A binder at this site on the G/U mismatch-specific uracil-DNA glycosylase from Methylobacillus has to hold on to a surface made largely of polar loops, with several lysines and few large hydrophobic side chains. Polar groups here are already satisfied by water, so any replacement partner must be well placed. Everything said below about structures and binding comes from computation, not measurement.

Target sequence: MPQQHMLVHSFPPAITPGCRVLILGSMPGKRSLEMQAYYAHPQNLFWPFITHLFNIPPESGYQERLRLLNQQHIGIWDVLKECVRTSSLDGDIEETSIVANDFSALFMQFPHIRHIFFNGSKAEQAFRRHVLKRQIIPAHLHYHKLPSTSPANASIKKEHKLAQWQQIISAIDG

Starting 66-residue minibinder: MKIWEVKGYYVILDEDDGEEFYAVFDKNGKQVAVFDADLFNSPEDIDFDDYELYYEDGNYYAVKKQ

Predicted starting complex, target first:
């Protein structure tokens, strides 16, 4: 398989009609694709932060964690629907292969979303380049960038990341 | 998988959520650090003496010294 393009597909959104907040990553990583679960890398801080912030039992199964997150009026998705990755170590995405998820349709279906939180800069960049420039998006949305929960974000201590992630709590009420 | 040997450490490239990082191991194969790969052109460019390396709750960090 060394000469094949790797077509990568993101997951369906985990969102319900009552959600007021949407958290976006760029595209699932290899561990998440293998496990078929959002943020599955053992060193990713997303679930540790969410379970801490919303008092979700850490032993909860993945589907229960998603249900409880939605119960807090928070949905999750990724910006990119599909892309082609090369087999190189650089991990570069073939730019012309990028297909973004349909956010115009999402916001029509879920009209109570007011706040978009990007999990890291790659998610924000992808949204601006492939969604805002190409889709009709409501003007009332508020955009926020959070420090990435990926282990790659190694220069910022966990406590400082968590302090920034606390912003999602106040946004639920706004 | 490419392994670099840099100043007595072993370094590999790993990835999560489209974000690449260097996982750093000592001579005994014990992980001691992670570096954001976007900060360097290659692991040979890492000046380990510029960083404090530490571990907290299952995560590895490299914090630039003052």

Each design makes one or two swaps in the template, the best binder so far. Swapped residues always belong to the binder.

## Design 1: Glu19 and Asp38

The first swaps are Glu19→Arg/Asp38→Glu. Glu19, on strand 3, lies against the target's Lys122 and hydrogen-bonds to Ser148 and Ser150, while loop residue Asp38 grazes Lys122. The pair keeps predicted affinity about at baseline and is not retained. Arg19 loses the serine bonds but reaches the target's Ala152 and Asn153, and Glu38 forms a salt bridge with Lys122. Gains may offset losses.

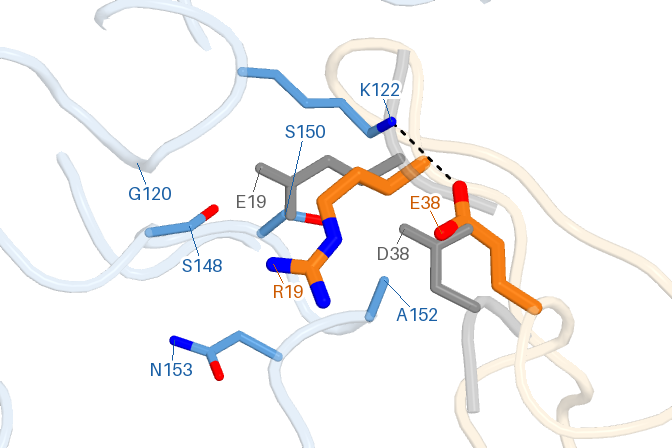
Glu19→Arg/Asp38→Glu near the target's Lys122, Ser148 and Ser150, with old side chains gray, new ones orange and target residues blue. Each close-up shows one of several predicted models, with close polar atoms joined by dashes; a bond that most other predictions lack is treated as absent in the text.

## Design 2: Glu56

Glu56→Tyr replaces a strand 5 acid that sits near the target's like-charged Glu159. The swap is predicted to be highly detrimental, and the binder can no longer be placed reliably. Removing a repulsion ought to help, so the contacts do not explain this.

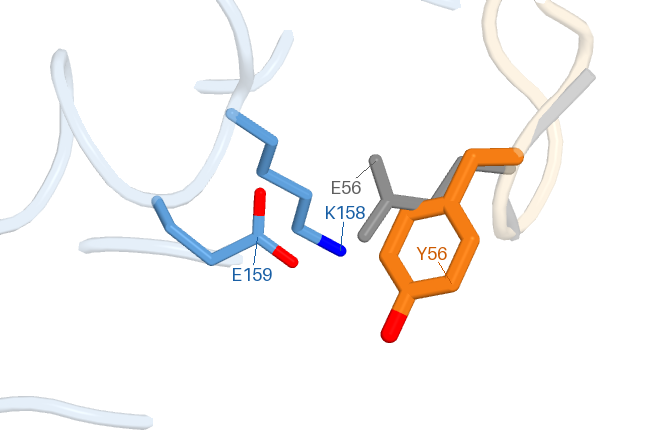
Glu56→Tyr beside the target's Lys158 and Glu159.

## Design 3: Asp16 and Asp57

In Asp16→Asn/Asp57→Tyr, the strand 2 aspartate touches the target's His41 and Pro151 and hydrogen-bonds to Asn44, and loop residue Asp57 pairs with Lys158. The combination makes for a much worse predicted binder, with no dependable binding geometry. Either lost acid could be responsible.

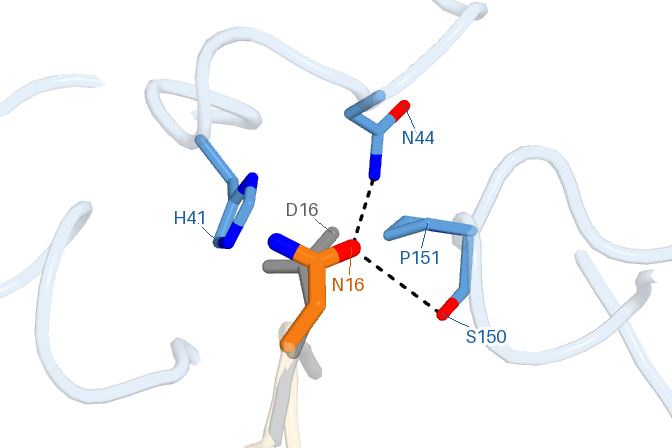
Asp16→Asn among the target's His41, Asn44, Ser150 and Pro151.

## Design 4: Val34

Val34→Trp enlarges a strand 4 residue resting on the target's Ala154. The computed verdict is strongly unfavorable, and the complex becomes uncertain. The indole probably cannot fit where valine sits.

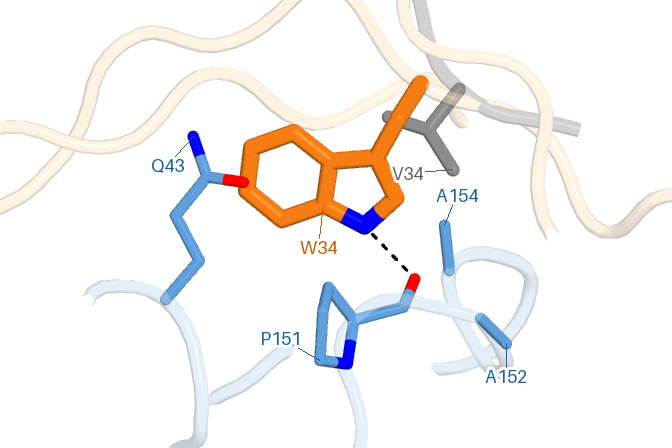
Val34→Trp near the target's Pro151, Ala152 and Ala154.

## Design 5: Tyr60

Tyr60→Trp changes a strand 6 ring that brushes the target's Gln43 and Ala154. It is a roughly neutral change for predicted binding, so tyrosine stays. Trp60 only skims Ala154, suggesting that the larger ring finds little extra surface to cover.

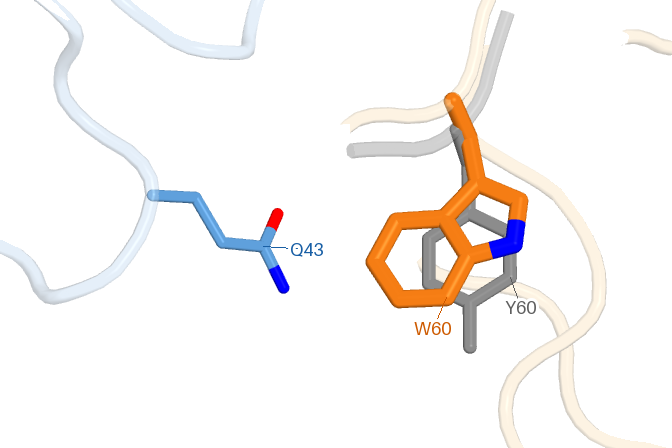
Tyr60→Trp beside the target's Gln43.

## Design 6: Glu15 and Asn59

Next comes Glu15→Asp/Asn59→Arg. Glu15, on strand 2, bonds to the backbone of the target's Lys30, and Asn59, on strand 6, bonds to the Gln43 backbone and touches Leu45. Versus the template, this variant is probably the weaker binder. Asp15 keeps its bond, and Arg59 adds bonds to the target's Ser150 and Asn153 backbones but approaches Lys161. That repulsion, or the binder's Asp17 losing its bond to Asn44, may outweigh the gains, though neither swap is isolated.

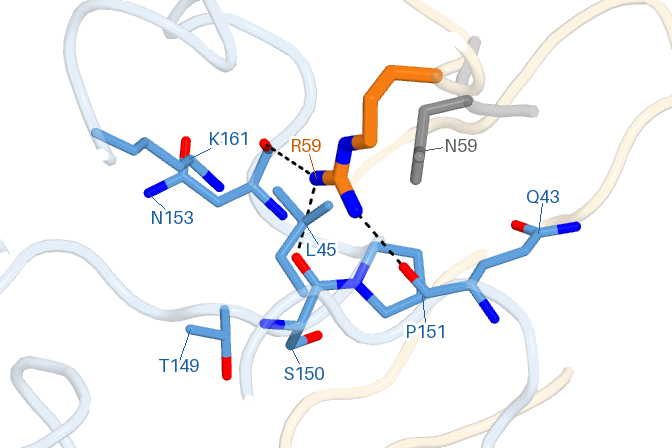
Asn59→Arg near the target's Gln43, Ser150, Asn153 and Lys161.

## Design 7: Phe21

Phe21→Asn substitutes a small amide for a strand 3 ring covering the target's Pro151 and Ala152. The swap lowers predicted affinity. Asn21 reaches only Ala152, so the likely cost is the lost contact with proline, whose ring is a good partner for aromatic faces.

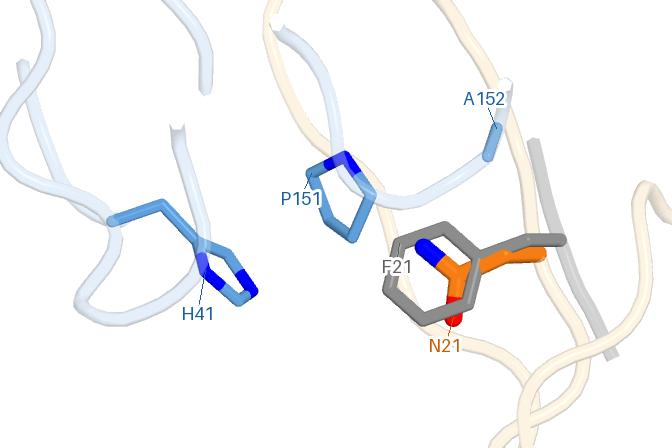
Phe21→Asn beside the target's His41, Pro151 and Ala152.

## Design 8: Asp17

Asp17→Gln alters a loop residue that touches the target's Tyr39 and hydrogen-bonds to Asn44 and the Gly29 backbone. It is predicted to be beneficial and becomes the template. Gln17 gives up Gly29, keeps Tyr39 and Asn44, and adds bonds to Asn119, Thr149 and the Ser150 backbone, while its own backbone bonds to Ser26. Glutamine is longer and can donate as well as accept hydrogen bonds, which plausibly suits this uncharged polar pocket.

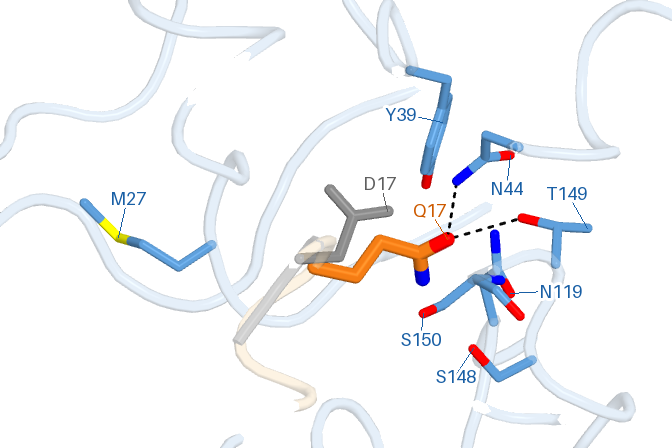
Asp17→Gln among the target's Tyr39, Asn44, Asn119, Thr149 and Ser150.

## Design 9: Asn59

Asn59→Glu puts an acid at the position touching the target's Leu45 and bonding to the Gln43 backbone. This makes for a worse binder in the prediction. Glu59 lies against Leu45 and Lys158 without that bond, the binder's Asp57 loses its salt bridge to Lys158, and its Tyr61 slips off Ala154 and Ile156. The new charge may unsettle its neighbors.

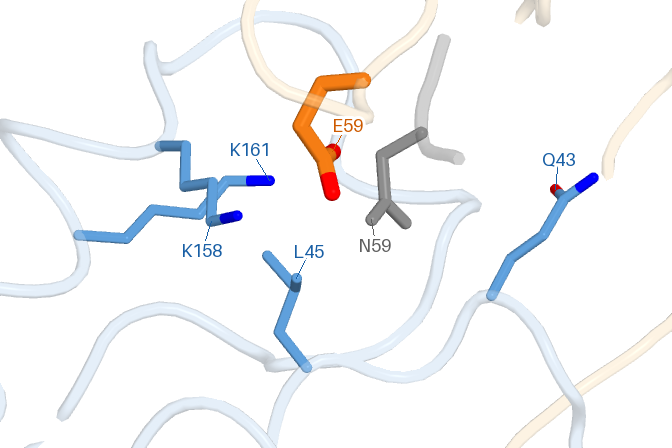
Asn59→Glu near the target's Gln43, Leu45, Lys158 and Lys161.

## Design 10: Asp16 and Ala62

In Asp16→Asn/Ala62→Gln, Asp16 holds the target's His41, Asn44 and Pro151, and now Ser150 through its backbone. Ala62, on strand 6, shares a backbone-to-backbone bond with the target's Ala154. The predicted verdict is strongly unfavorable, with no trustworthy placement. Asn16 has now featured in two such losses, which casts suspicion on it, but crowding at position 62 is also possible.

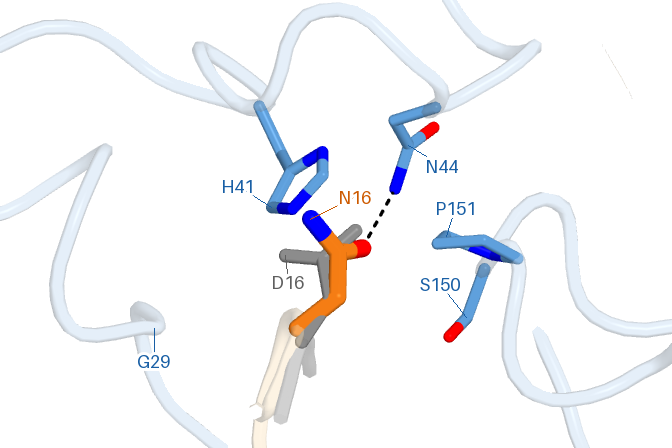
Asp16→Asn near the target's Gly29, His41, Asn44 and Pro151.

## Design 11: Glu19

Glu19→Lys reverses the charge that lies against the target's Lys122 and bonds to Ser148 and Ser150. It is a setback for predicted binding. Lys19 touches Lys122 and Ala152 but bonds to neither serine, and the binder's Gln17 loses its link to Ser26. The missing serine bonds probably matter; arginine lost them too at no net cost, but had Glu38 alongside.

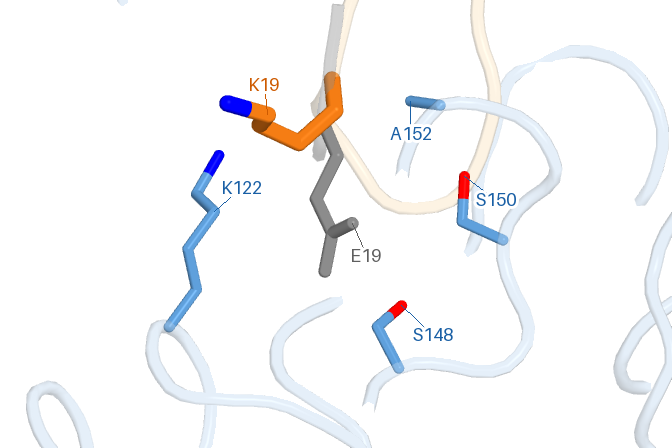
Glu19→Lys among the target's Lys122, Ser148, Ser150 and Ala152.

## Design 12: Asn59

Asn59→Ser shortens the side chain that meets the target's Leu45 and Gln43 backbone. The variant is probably about as good a binder as the template, which stays. Ser59 makes only glancing contact with Leu45 and Lys158. The Gln43 bond therefore seems dispensable, and the trouble with glutamate, and perhaps arginine, more likely reflects charge or length.

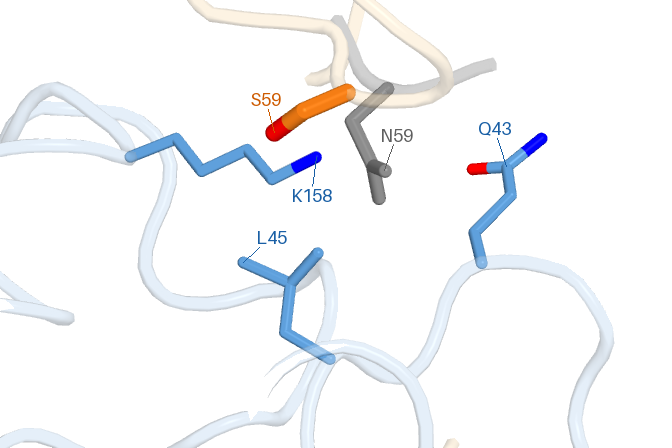
Asn59→Ser beside the target's Gln43, Leu45 and Lys158.

## Design 13: Glu15 and Ala62

Glu15→Asn/Ala62→Leu changes two residues that bond to target backbone, at Lys30 and Ala154 respectively. The pair sharply lowers predicted affinity and leaves the binding mode unresolved. A larger residue at 62 again accompanies a collapse, perhaps by pushing the backbones apart, although the lost charge at 15 could also be responsible.

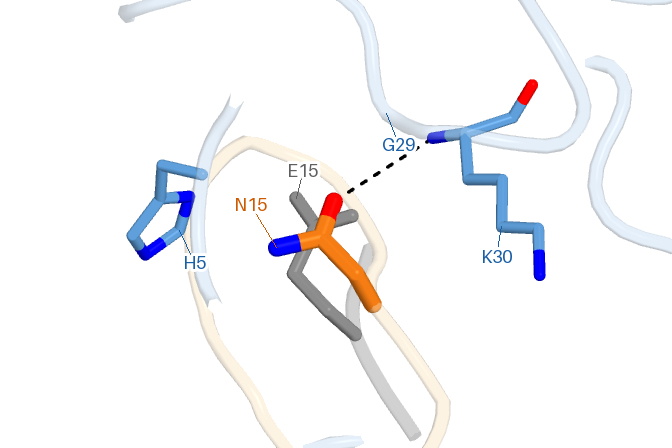
Glu15→Asn near the target's Gly29 and Lys30.

## Design 14: Asp36

Asp36→Asn neutralizes a strand 4 residue in faint contact with the target's Ala152. The swap is predicted to benefit binding and joins the template. Asn36 hydrogen-bonds to the Ala152 backbone. An amide can donate to a carbonyl where a carboxylate cannot, which probably explains the gain.

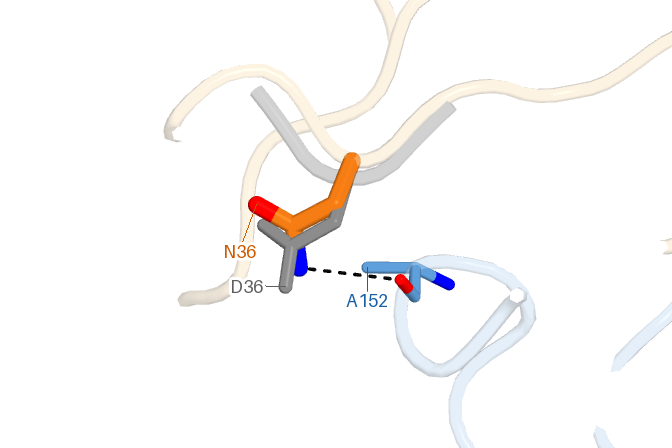
Asp36→Asn beside the target's Ala152.

## Design 15: Gln31

Gln31→Leu makes a loop residue nonpolar where it hydrogen-bonds to the target's Gln43. This makes for a far worse modelled binder. Leu31 has no lasting contact, and the binder's Gln17 trades its bonds to Asn44, Thr149 and Ser150 for the Met27 and Gly29 backbones. The Gln43 bond may help set the whole binder's orientation.

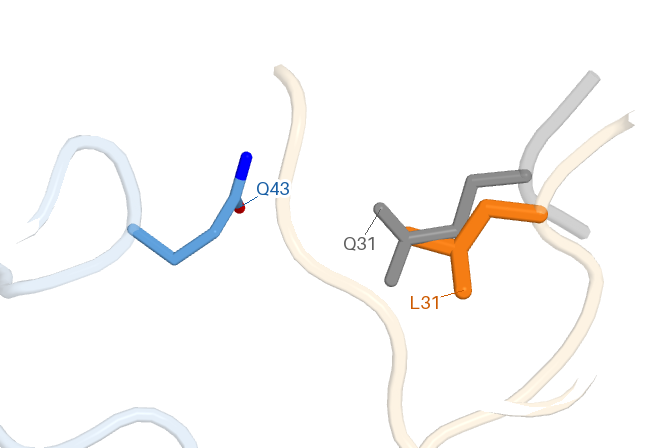
Gln31→Leu beside the target's Gln43.

## Design 16: Gly18 and Glu20

In Gly18→Asp/Glu20→Asp, the loop glycine bonds through its backbone to the target's Lys122, and Glu20, on strand 3, lightly touches Asp90, Gly91 and Ala152. The computed verdict is unfavorable. Asp18 keeps the backbone bond, and Asp20 grazes only Ala152. These small changes explain little, though the turn may need glycine's flexibility.

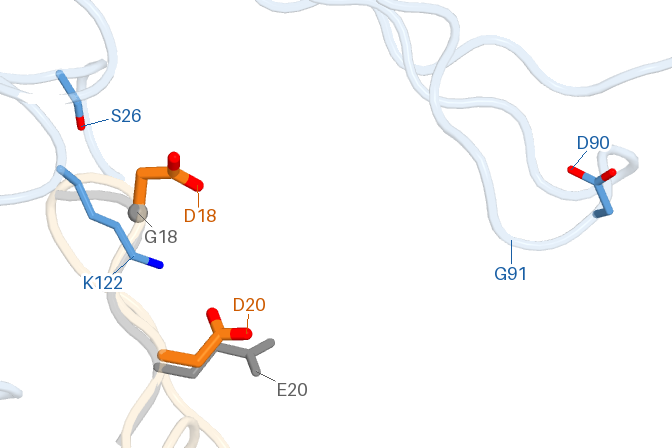
Gly18→Asp/Glu20→Asp near the target's Ser26, Asp90, Gly91 and Lys122.

## Design 17: Asp14 and Tyr60

Asp14→Asn/Tyr60→Ser involves a strand 2 acid that pairs with the target's Arg31 and bonds to His41, and the ring now resting on Gln43. It is a major setback for predicted binding. Asn14 keeps His41 but loses the salt bridge, Ser60 loses steady contact, and the binder's Phe21 leaves His41. Either swap could loosen this side of the interface.

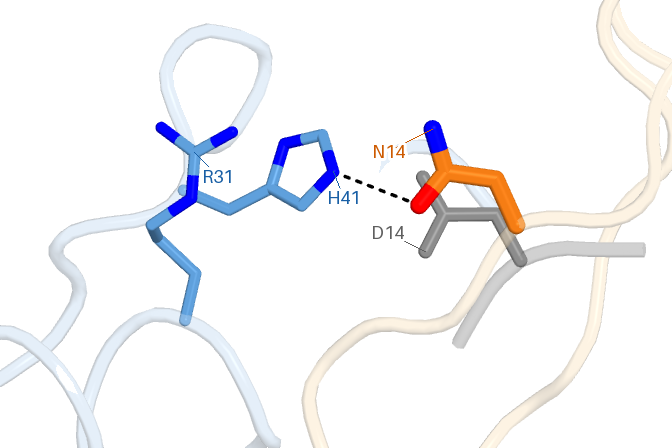
Asp14→Asn beside the target's Arg31 and His41.

## Design 18: Glu20 and Tyr61

In Glu20→Thr/Tyr61→Phe, Glu20 sits loosely by the target's Asp90, while Tyr61, on strand 6, lies along Ile156 to Lys158 and bonds to the Lys158 backbone. This variant is probably the stronger binder and becomes the template. Thr20 remains peripheral, Phe61 lies along Ala154 to Lys157, and the binder's Asp57 and Asn59 gain bonds to Lys158 and the Ile156 backbone respectively. Dropping the hydroxyl may let the ring settle, and removing an acid near Asp90 may also help; the credit cannot be divided.

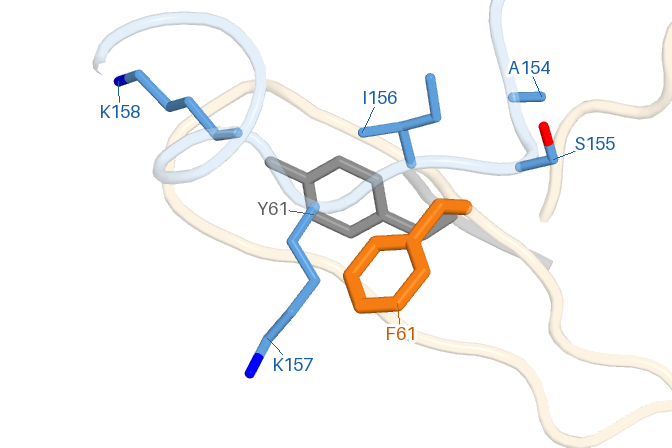
Tyr61→Phe along the target's loop from Ala154 to Lys158.

## Design 19: Glu19

Glu19→Asn shortens and neutralizes the residue touching the target's Lys122 and Ala152 and bonding to Ser148. The swap lowers predicted affinity. Asn19 bonds to Lys122 but not Ser148, and the binder's Gln17 loses its bonds to Asn44, Asn119 and Thr149. As with lysine, replacing this glutamate alone appears to disturb the neighboring pocket.

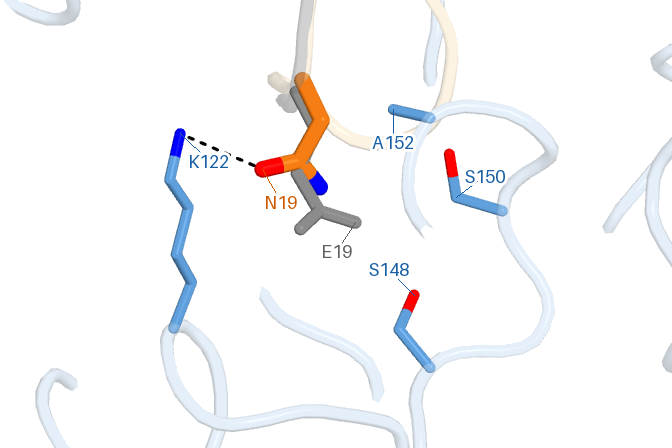
Glu19→Asn near the target's Lys122, Ser148, Ser150 and Ala152.

## What this target wants

The best binder is design 18, carrying Asp17→Gln/Glu20→Thr/Asp36→Asn/Tyr61→Phe. It is predicted to bind far better than the start, with a confidently modelled interface.

Final sequence: MKIWEVKGYYVILDEDQGETFYAVFDKNGKQVAVFNADLFNSPEDIDFDDYELYYEDGNYFAVKKQ

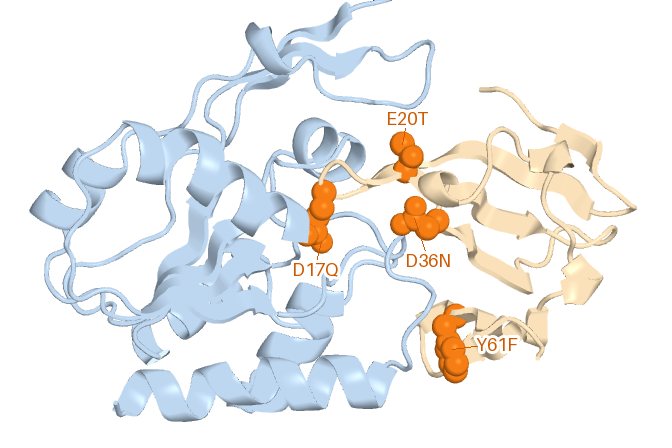
The final complex, with the target pale blue, the binder pale orange and side chains that differ from the start as orange spheres.

The predictions favor well-placed amides on the binder: Gln17 in the pocket lined by the target's Asn44, Asn119 and Thr149, Asn36 at the Ala152 backbone, and Gln31 facing Gln43. They favor keeping Glu19 between the target's Lys122 and Ser148. The binder's acids at 14 to 16, facing Arg31, Arg85, His41 and Asn44, also look worth keeping, as does Gly18, though all were changed only in pairs.

Nonpolar contact centers on the target's loop from Pro151 to Lys157. Here the predictions favor an aromatic ring at binder position 21, a compact side chain at 34, and phenylalanine at 61, tested together with threonine at 20. Position 60 accepts either tyrosine or tryptophan, and 59 does best with a small, neutral polar residue.

The models argue against bulk at 34 and probably 62, long charged side chains at 59, leucine at 31, and tyrosine in place of Glu56. Above all, they disfavor swaps that pull Gln17 away from its hydrogen-bond partners, even from elsewhere in the binder.